Side-chain replacements in a minibinder against a DUF1801 protein

A lone tryptophan sat on a strand of the target site, a surface otherwise rich in tyrosines. The target was a DUF1801 domain-containing protein from Microbacteriaceae, possibly a single domain of the full protein, and the binder was a helical minibinder of 87 residues. No binding was measured; every structure and outcome described here was computed.

Target sequence: MADSSSSRNKTLVTSVPVEEFLATVTNARRLADAREIIAIMRRVSGEEPIMWGPSMIGFGSYHYRYDSGHEGDAFIMGLSPRAASMSVYGLYNAYDPDPRLEELGPLTAGKSCVYITKFEAIDHGLFEAMARDAWVRQGGSAPTHSE

Starting binder sequence: MEYSKEELEKLVEKYEEYIEDFEEEPEEMKIYNLRMEFLLSILLGLLEEKNEDEMADKLEEEKKSKGLTKELREAVIAGLKKFIEEN

Folding the sequences together gives this model.
């Protein structure tokens, strides 16, 4: 019998603090890149990061429901530091392209995200601008910046 | 591990059902791809726990070079099912 608490099985949010997860990231470049991307996404969203699953750090949330009845929650944008690269979500995907991707720097575009191995080689100002536009486009509120 | 065997079974079953239901809608493919990234992250963690780092690296390399192809998505599902069966 399905557990009534399993109604959250359509969300991937965990109770693990993001700093606890970051402490497990042993690759120094991945960790440094994660902290820089988190800082940018915090500025863009006005949201605090939370863990989605074992390794995805997400900002914001939205609820989806399709005609099939499939339903759940997803973050608006986020990141996942992995051994081979940094996955970045919500900036670009094949179904919501941004032509500025070509000017961003060395990266690999996937269907659902982009993969970055060295964030210092990425244009940070353009990254933030693209993230800000993507945040608003996906239903996020543009926060008041205090830079 | 943050997910029980039973939780993993539900996630895998849901995702197989999801594939069959959402083949034509671009917006739904965005969610499907995000969920496949989630399942891959679970599989990679399980492989690392079993000291199968070479296989985990191979899957990440394939994702980086080719993306979340149908073949890779099928491999993720099959890998998770194998772990579920063995526990």
């Amino acid at each position: 019998m399905a557990d009534s608490s399993s109604s959250r099985n359509k969300t991937l949010v965990t109770s693990v603090p993001v700093e606890e997860f970051l402490a497990t990231v042993t690759n120094a470049r991945r960790l440094a890149d994660a902290r820089e991307i988190i800082a940018i996404m915090r500025r863009v969203s006005g949201e605090e990061p939370i863990m989605w699953g074992p390794s995805m750090i997400g900002f914001g949330s939205y609820h989806y429901r399709y005609d099939s009845g499939h339903e759940g929650d997803a973050f608006i944008m986020g990141l996942s530091p992995r051994a081979a690269s940094m996955s970045v979500y919500g900036l670009y995907n094949a179904y919501d392209p941004d032509p500025r991707l070509e000017e961003l720097g060395p990266l690999t575009a996937g269907k659902s995200c982009v993969y970055i191995t060295k964030f210092e080689a990425i244009d940070h100002g353009l990254f933030e601008a693209m993230a800000r536009d993507a945040w608003v486009r996906q239903g996020g509120s543009a926060p008041t910046h205090s830079e | 591990m943050e997910y029980s065997k039973e939780e993993l079974e539900k996630l895998v079953e849901k995702y197989e059902e999801y594939i069959e239901d959402f083949e034509e809608e671009p917006e739904e493919m965005k969610i499907y791809n995000l969920r496949m990234e989630f399942l891959l992250s679970i599989l990679l963690g399980l492989l690392e726990e079993k000291n199968e780092d070479e296989m985990a690296d191979k899957l990440e390399e394939e994702k980086k070079s080719k993306g979340l192809t149908k073949e890779l998505r099928e491999a993720v599902i099959a890998g998770l099912k194998k772990f579920i069966e063995e526990n």

Each variant was built on the running best and compared with it, beginning with the starting design. Replacements always refer to the binder.

Variant 1. If Y3R was made, the binder was predicted to bind the target worse. Binder Tyr3, in the N-terminal loop, had only grazed target Leu12, Thr14, Gly53 and Pro54. With arginine, the binder could not be placed reliably on the target. A flexible, charged chain may have suited this uncharged patch less than a flat ring, though such light contacts explained little. Tyr3 stayed.

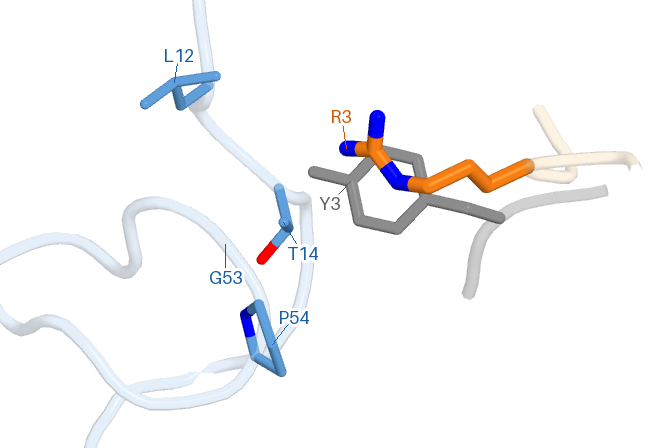
Y3R laid onto the earlier pose near target Leu12, Thr14, Gly53 and Pro54, with the old side chain gray, the new one orange and target residues blue. Only one of the repeated predictions is pictured each time, with dashes for its possible hydrogen bonds; the discussion ignores those that don't recur across predictions.

Variant 2. Upon E37R, the complex was predicted to form less readily. Binder Glu37, on helix 2, had hydrogen-bonded to target Tyr89 and Ser112 and rested against the Tyr89 ring. The variant had no dependable binding position. A carboxylate accepts hydrogen bonds from hydroxyl groups, whereas the longer arginine side chain donates them, so it probably could not reproduce this arrangement. Glu37 was kept.

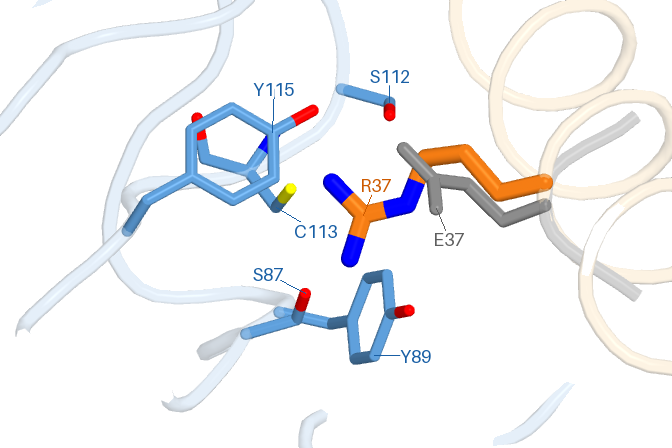
E37R laid onto the earlier pose beside target Tyr89, Ser112 and Tyr115.

Variant 3. If E2H, K14R and L44I were introduced, the predicted verdict for binding was impairment. Binder Glu2 had brushed target Thr14 and Val16, Lys14 on helix 1 had no lasting contact, and Leu44 on helix 2 had leaned on target Arg82. The variant's placement was uncertain. These modest contacts did not single out a cause, and all three replacements were dropped.

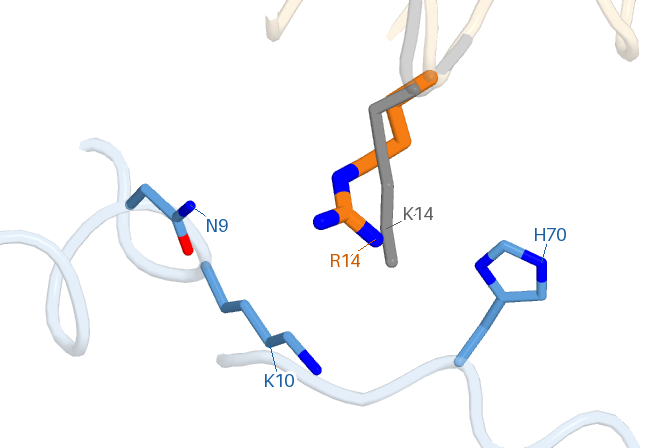
K14R laid onto the earlier pose near target Asn9, Lys10 and His70.

Variant 4. Due to E27Y, E28R and E37D, the modelled interaction was undermined. In the loop before helix 2, binder Glu27 had made a backbone hydrogen bond to target Tyr66, and Glu28 had lain against the same residue. No trustworthy complex emerged. Aspartate at 37 kept the charge but was one carbon shorter, and may have fallen short of target Tyr89 and Ser112. The loop changes could equally have been responsible, and none of the three was retained.

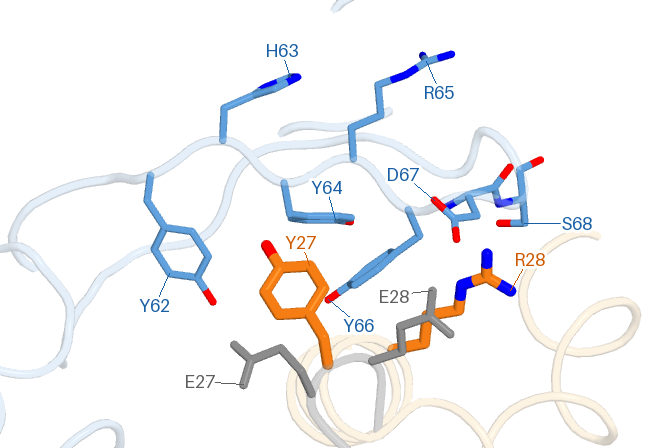
E27Y and E28R laid onto the earlier pose beside target Tyr64, Tyr66 and Ser68.

Variant 5. Carrying E28G, L34E and I42F, the binder was predicted to bind worse than the running best. On helix 2, binder Leu34 had nestled against target Phe75 and Tyr89, and Ile42 against Pro54, while Glu28 in the loop had touched Tyr66. The variant found no convincing position. Burying a charge among aromatic rings is costly, which made L34E a plausible cause, though it was not tested alone. The starting design remained the running best.

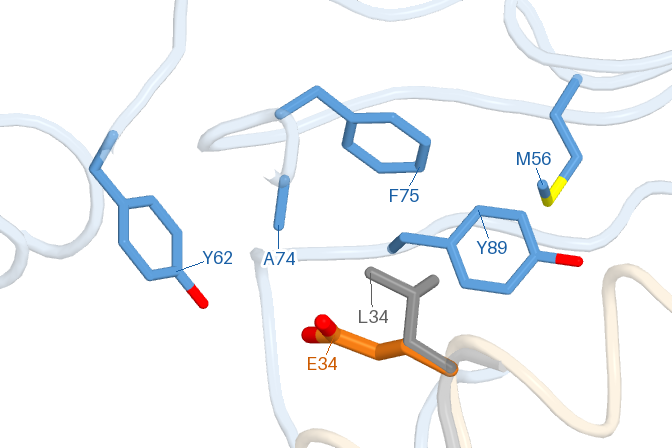
L34E laid onto the earlier pose among target Met56, Ala74, Phe75 and Tyr89.

Variant 6. If F38I was made, the binder was predicted to bind the target better. Binder Phe38, on helix 2, had contacted target Leu12, Gly53 and Met56. Isoleucine kept Leu12 and Met56 and exchanged the Gly53 contact for one with Trp52, the site's tryptophan. A compact, branched side chain seemed to fit this hydrophobic patch better than a broad ring. As the only replacement, F38I could take the credit, and it was carried forward.

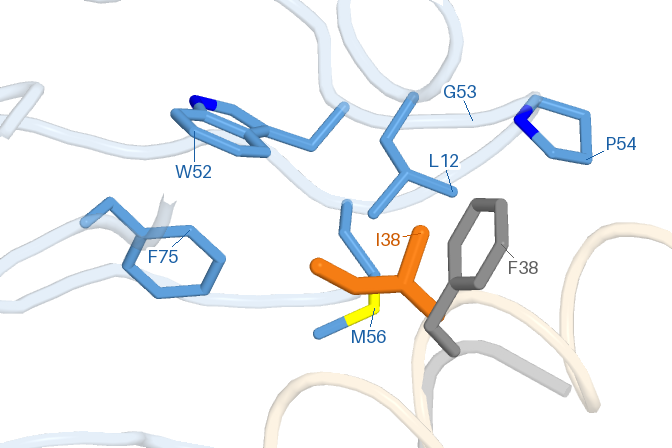
F38I among target Leu12, Trp52, Gly53 and Met56.

Variant 7. Upon S41W, the modelled complex formed far less readily. Binder Ser41, one helical turn beyond Ile38, had sat against target Met56. With tryptophan, no reliable binding position remained. Where a side chain as small as serine already reached the target, a large indole ring probably had no room. Ser41 stayed.

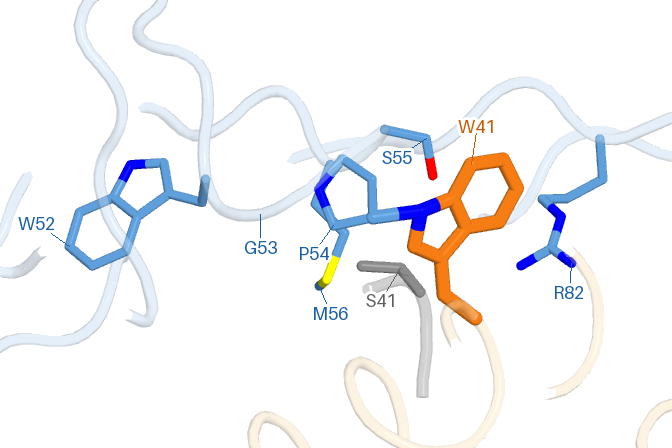
S41W beside target Trp52, Pro54, Ser55 and Met56.

Variant 8. If E27K, E28G and I38V were introduced, the computed verdict for binding was severe impairment. Binder Glu27 and Glu28 had both engaged target Tyr66, and Glu28 had also hydrogen-bonded to Ser68. The variant could not be placed with any certainty. Valine, one carbon smaller than isoleucine, may have underfilled the space by target Leu12, Trp52 and Met56, but its effect could not be separated from the loop changes. The set was discarded.

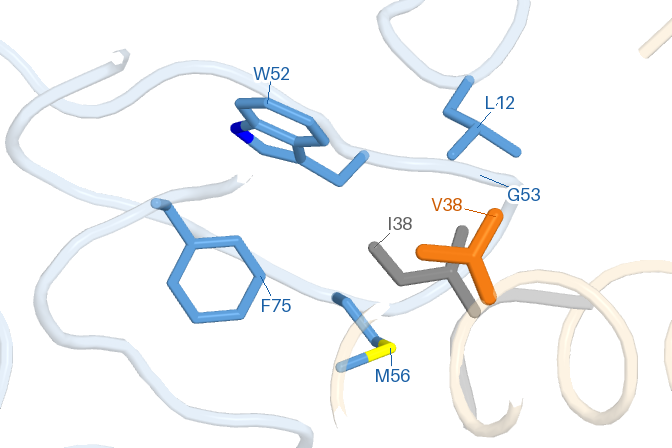
I38V laid onto the earlier pose among target Leu12, Trp52 and Met56.

Variant 9. With E13K, the modelled interaction was essentially undisturbed. Neither glutamate nor lysine at this helix 1 position made a lasting target contact, which probably explained why reversing the charge mattered so little. Elsewhere, binder Tyr3 gained hydrogen bonds to the backbone of target Leu12 and Gly53 and settled against Gly53, without a clear overall benefit. E13K was not adopted.

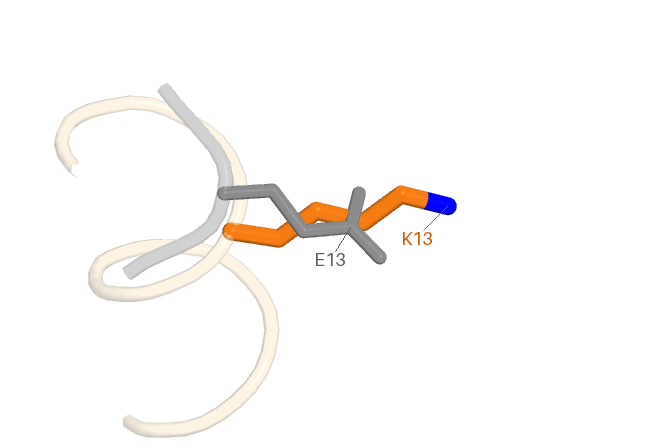
E13K, with no target residue close enough to be drawn.

Variant 10. Carrying L11N, Y15R and I31V, the binder was expected to bind far worse than the running best. On helix 1, binder Leu11 had only skimmed target Thr11 and Leu12, and Tyr15 had no persistent contact. Ile31, at the start of helix 2, had lain against target Tyr62, Tyr64 and Tyr66. No credible complex was obtained. The polar replacements may have disturbed the binder's own packing, or valine may have fitted the tyrosines poorly. None was kept.

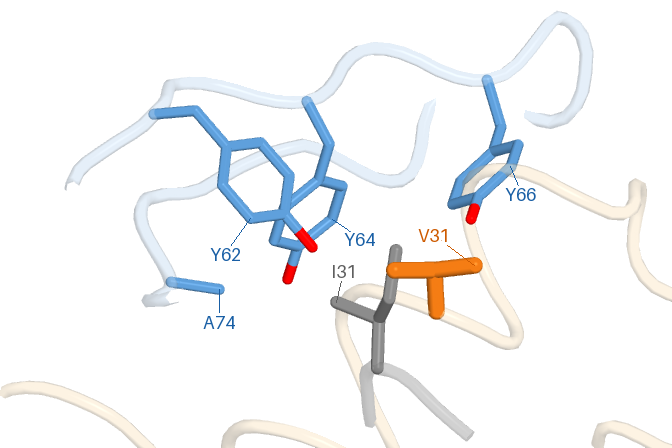
I31V laid onto the earlier pose beside target Tyr62, Tyr64 and Tyr66.

Variant 11. If E9K, Y32L and R35N were made, the binder was predicted to bind the target far better. On helix 2, binder Leu32 reached target His70, where Tyr32 had made no lasting contact. Arg35 in the running best had only grazed target Leu12, Tyr64 and Gly72, whereas Asn35 rested on Leu12 and hydrogen-bonded to Tyr64. A short amide may have held that bond more steadily than a long, mobile arginine. Binder position 9, on helix 1, lacked steady contact before and after, and Tyr3 gained the same contacts as in variant 9. No replacement could be credited alone, and all three were carried forward.

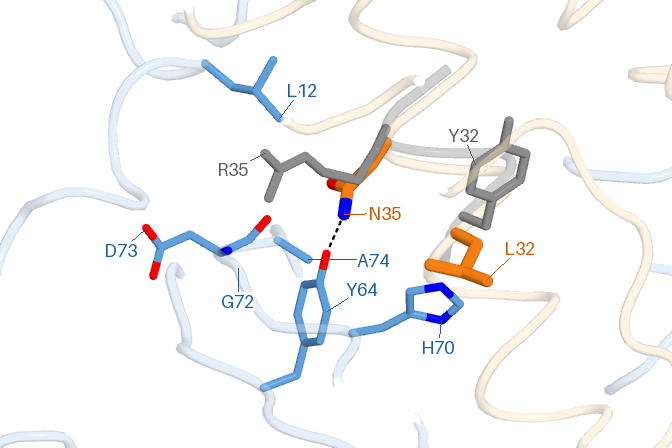
R35N and Y32L near target Leu12, Tyr64, His70 and Asp73.

Variant 12. Upon Y3M, L34I and I38Y, the complex was predicted to form far less readily. Binder Tyr3 had by now lain along target Thr11, Leu12, Thr14 and Gly53, hydrogen-bonding to the backbone of Leu12 and Gly53. Leu34 and Ile38 had together covered target Leu12, Trp52, Met56, Phe75 and Tyr89. The variant had no secure placement. Methionine lacked the tyrosine hydroxyl, isoleucine shifted the branch point at 34, and tyrosine restored a ring at 38. Any of these could have contributed, and all were dropped.

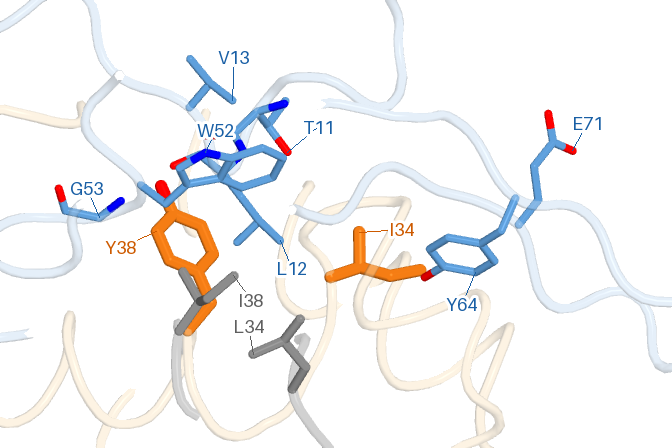
I38Y and L34I laid onto the earlier pose, with target Leu12, Trp52, Gly53 and Tyr64.

Variant 13. If L11I, Y18M and I31P were introduced, the predicted verdict for binding was improvement. On helix 1, binder Ile11 kept the contact with target Leu12 but gave up Thr11. Met18 spanned target Tyr64, Tyr66 and His70, where Tyr18 had reached only His70. Pro31 met target Tyr62 and Tyr64, whereas Ile31 in the running best had met only Tyr64. Flexible methionine can mold itself to aromatic rings, and proline both stacks on them and suits the start of a helix, so either may have helped. Elsewhere, binder Asp21 gained a hydrogen bond to target His70, Glu27 reached Tyr95 and Leu32 reached Tyr66. Binder Glu28 lost its hydrogen bond to target His70, and Lys30 lost its contact with Asn93 and its salt bridge with Asp96. The three replacements entered the running best together.

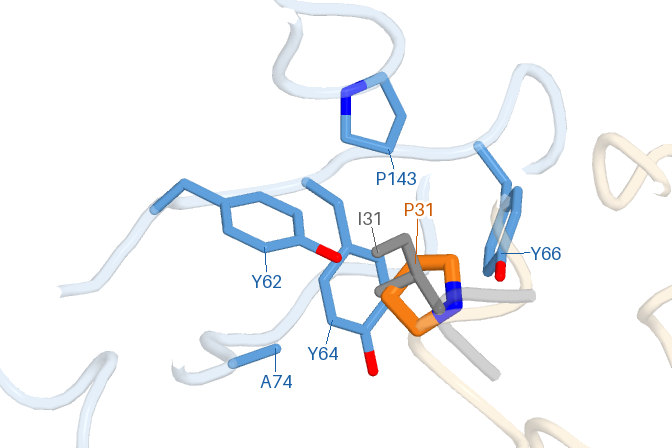
I31P beside target Tyr62, Tyr64 and Tyr66.

Variant 14. Due to E25N, E28G and K63N, the computed interaction was undermined. Binder Lys63, on helix 3, had hydrogen-bonded to target Tyr115, which the shorter asparagine hardly reached. In the loop, binder position 25 had no steady contact either way, and Gly28 traded the glutamate's contact with target Tyr95 for a backbone hydrogen bond to Tyr66. Binder Pro26 and Met29 picked up target Tyr95 and Tyr66, respectively, while Glu60 stopped lying against Arg82. The losses on helix 3 may have outweighed the gains in the loop, and the set was not kept.

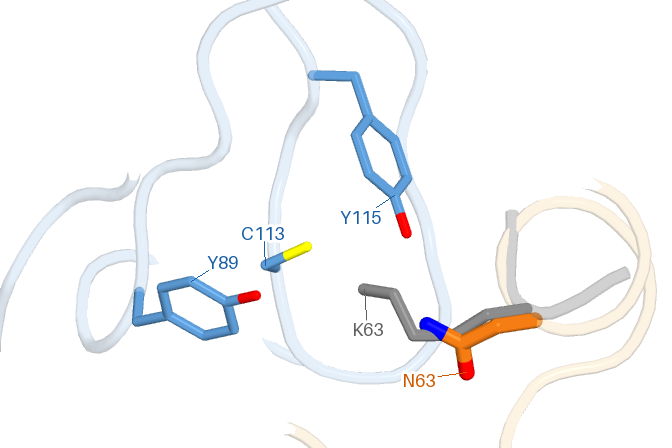
K63N near target Tyr89, Cys113 and Tyr115.

Variant 15. Carrying E17W, P31F and E48A, the binder was predicted to bind far worse than the running best. Binder Glu17, on helix 1, had just brushed target His70, Pro31 had fitted against Tyr62 and Tyr64, and Glu48 on helix 2 had formed a salt bridge with Arg82. The variant's position was unresolved. The new rings may have crowded the tyrosines and the histidine, and alanine could not form the salt bridge. All three replacements were set aside.

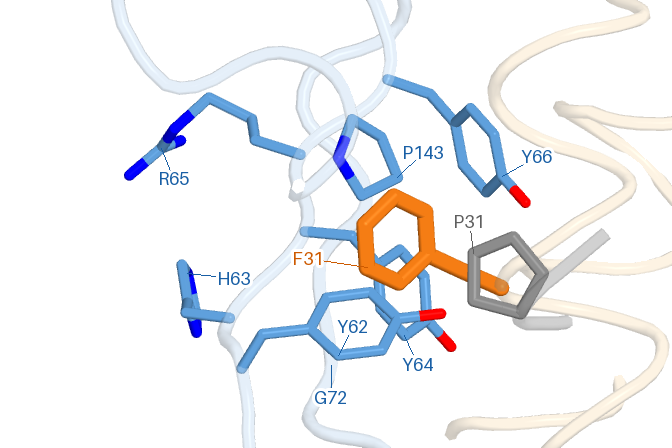
P31F laid onto the earlier pose beside target Tyr62, Tyr64 and Tyr66.

Variant 16. If E28D, M29Q and E60P were made, the binder was expected to bind the target far worse. Binder Glu28 had touched target Tyr95, Met29 had no stable contact, and Glu60 had lain against target Arg82 and formed a salt bridge with it. No dependable complex resulted. Proline removed that charge and, lacking a backbone NH, may have distorted helix 3, although the loop replacements could also have mattered. The running best was unchanged.

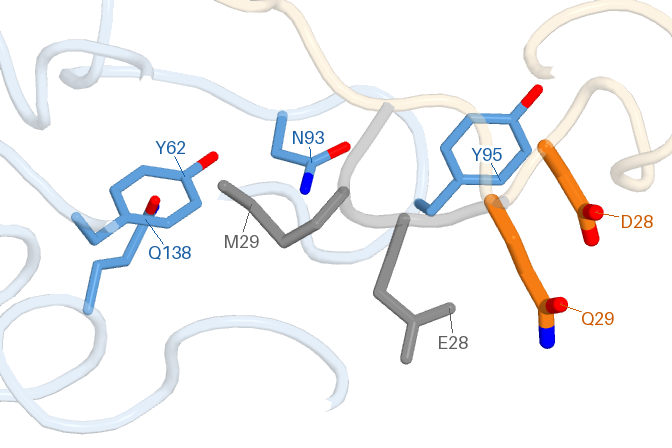
E28D and M29Q laid onto the earlier pose near target Tyr62, Asn93 and Tyr95.

Variant 17. Upon E48K, the modelled complex formed less readily. The salt bridge from binder Glu48 to target Arg82 disappeared, and lysine found no steady partner. Binder Glu60 also ceased to rest against Arg82. Replacing an attractive charge with a repulsive one probably loosened this part of the interface, and Glu48 was kept.

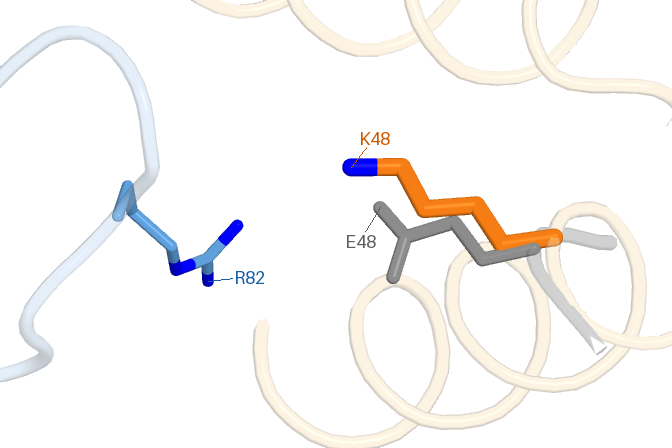
E48K beside target Arg82.

The best design overall was variant 13, which carried E9K, L11I, Y18M, I31P, Y32L, R35N and F38I. It was predicted to bind far better than the starting design, and its interface was modelled with confidence.

Final binder sequence: MEYSKEELKKIVEKYEEMIEDFEEEPEEMKPLNLNMEILLSILLGLLEEKNEDEMADKLEEEKKSKGLTKELREAVIAGLKKFIEEN

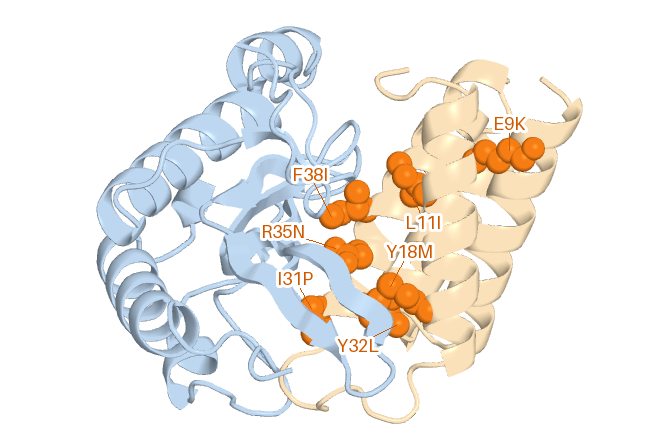
The whole final complex, with the target pale blue, the binder pale orange and the side chains that differ from the start as orange spheres.

The predictions favored a binder whose helix 2 carried the center of the interface with compact side chains. These were isoleucine at 38 against target Leu12, Trp52 and Met56, leucine at 34 against Ala74, Phe75 and Tyr89, and a small serine at 41 beside Ile42 on target Pro54. Around target Tyr62, Tyr64, Tyr66 and His70, they favored binder Met18, Pro31, Leu32 and Asn35, the last hydrogen-bonding to Tyr64 and the Asp73 backbone, although these four were only tested in groups.

The favored polar anchors on the binder were Tyr3 for the backbone of target Leu12 and Gly53, Glu37 for Tyr89 and Ser112, and Glu48 and Glu60 for Arg82, with weaker evidence for Lys63 at Tyr115. Single replacements argued against large aromatic rings at binder positions 38 and 41 and against positive charges at 3, 37 and 48. Grouped replacements suggested, less firmly, avoiding a charge at 34, a bulky ring at 31 and proline at 60.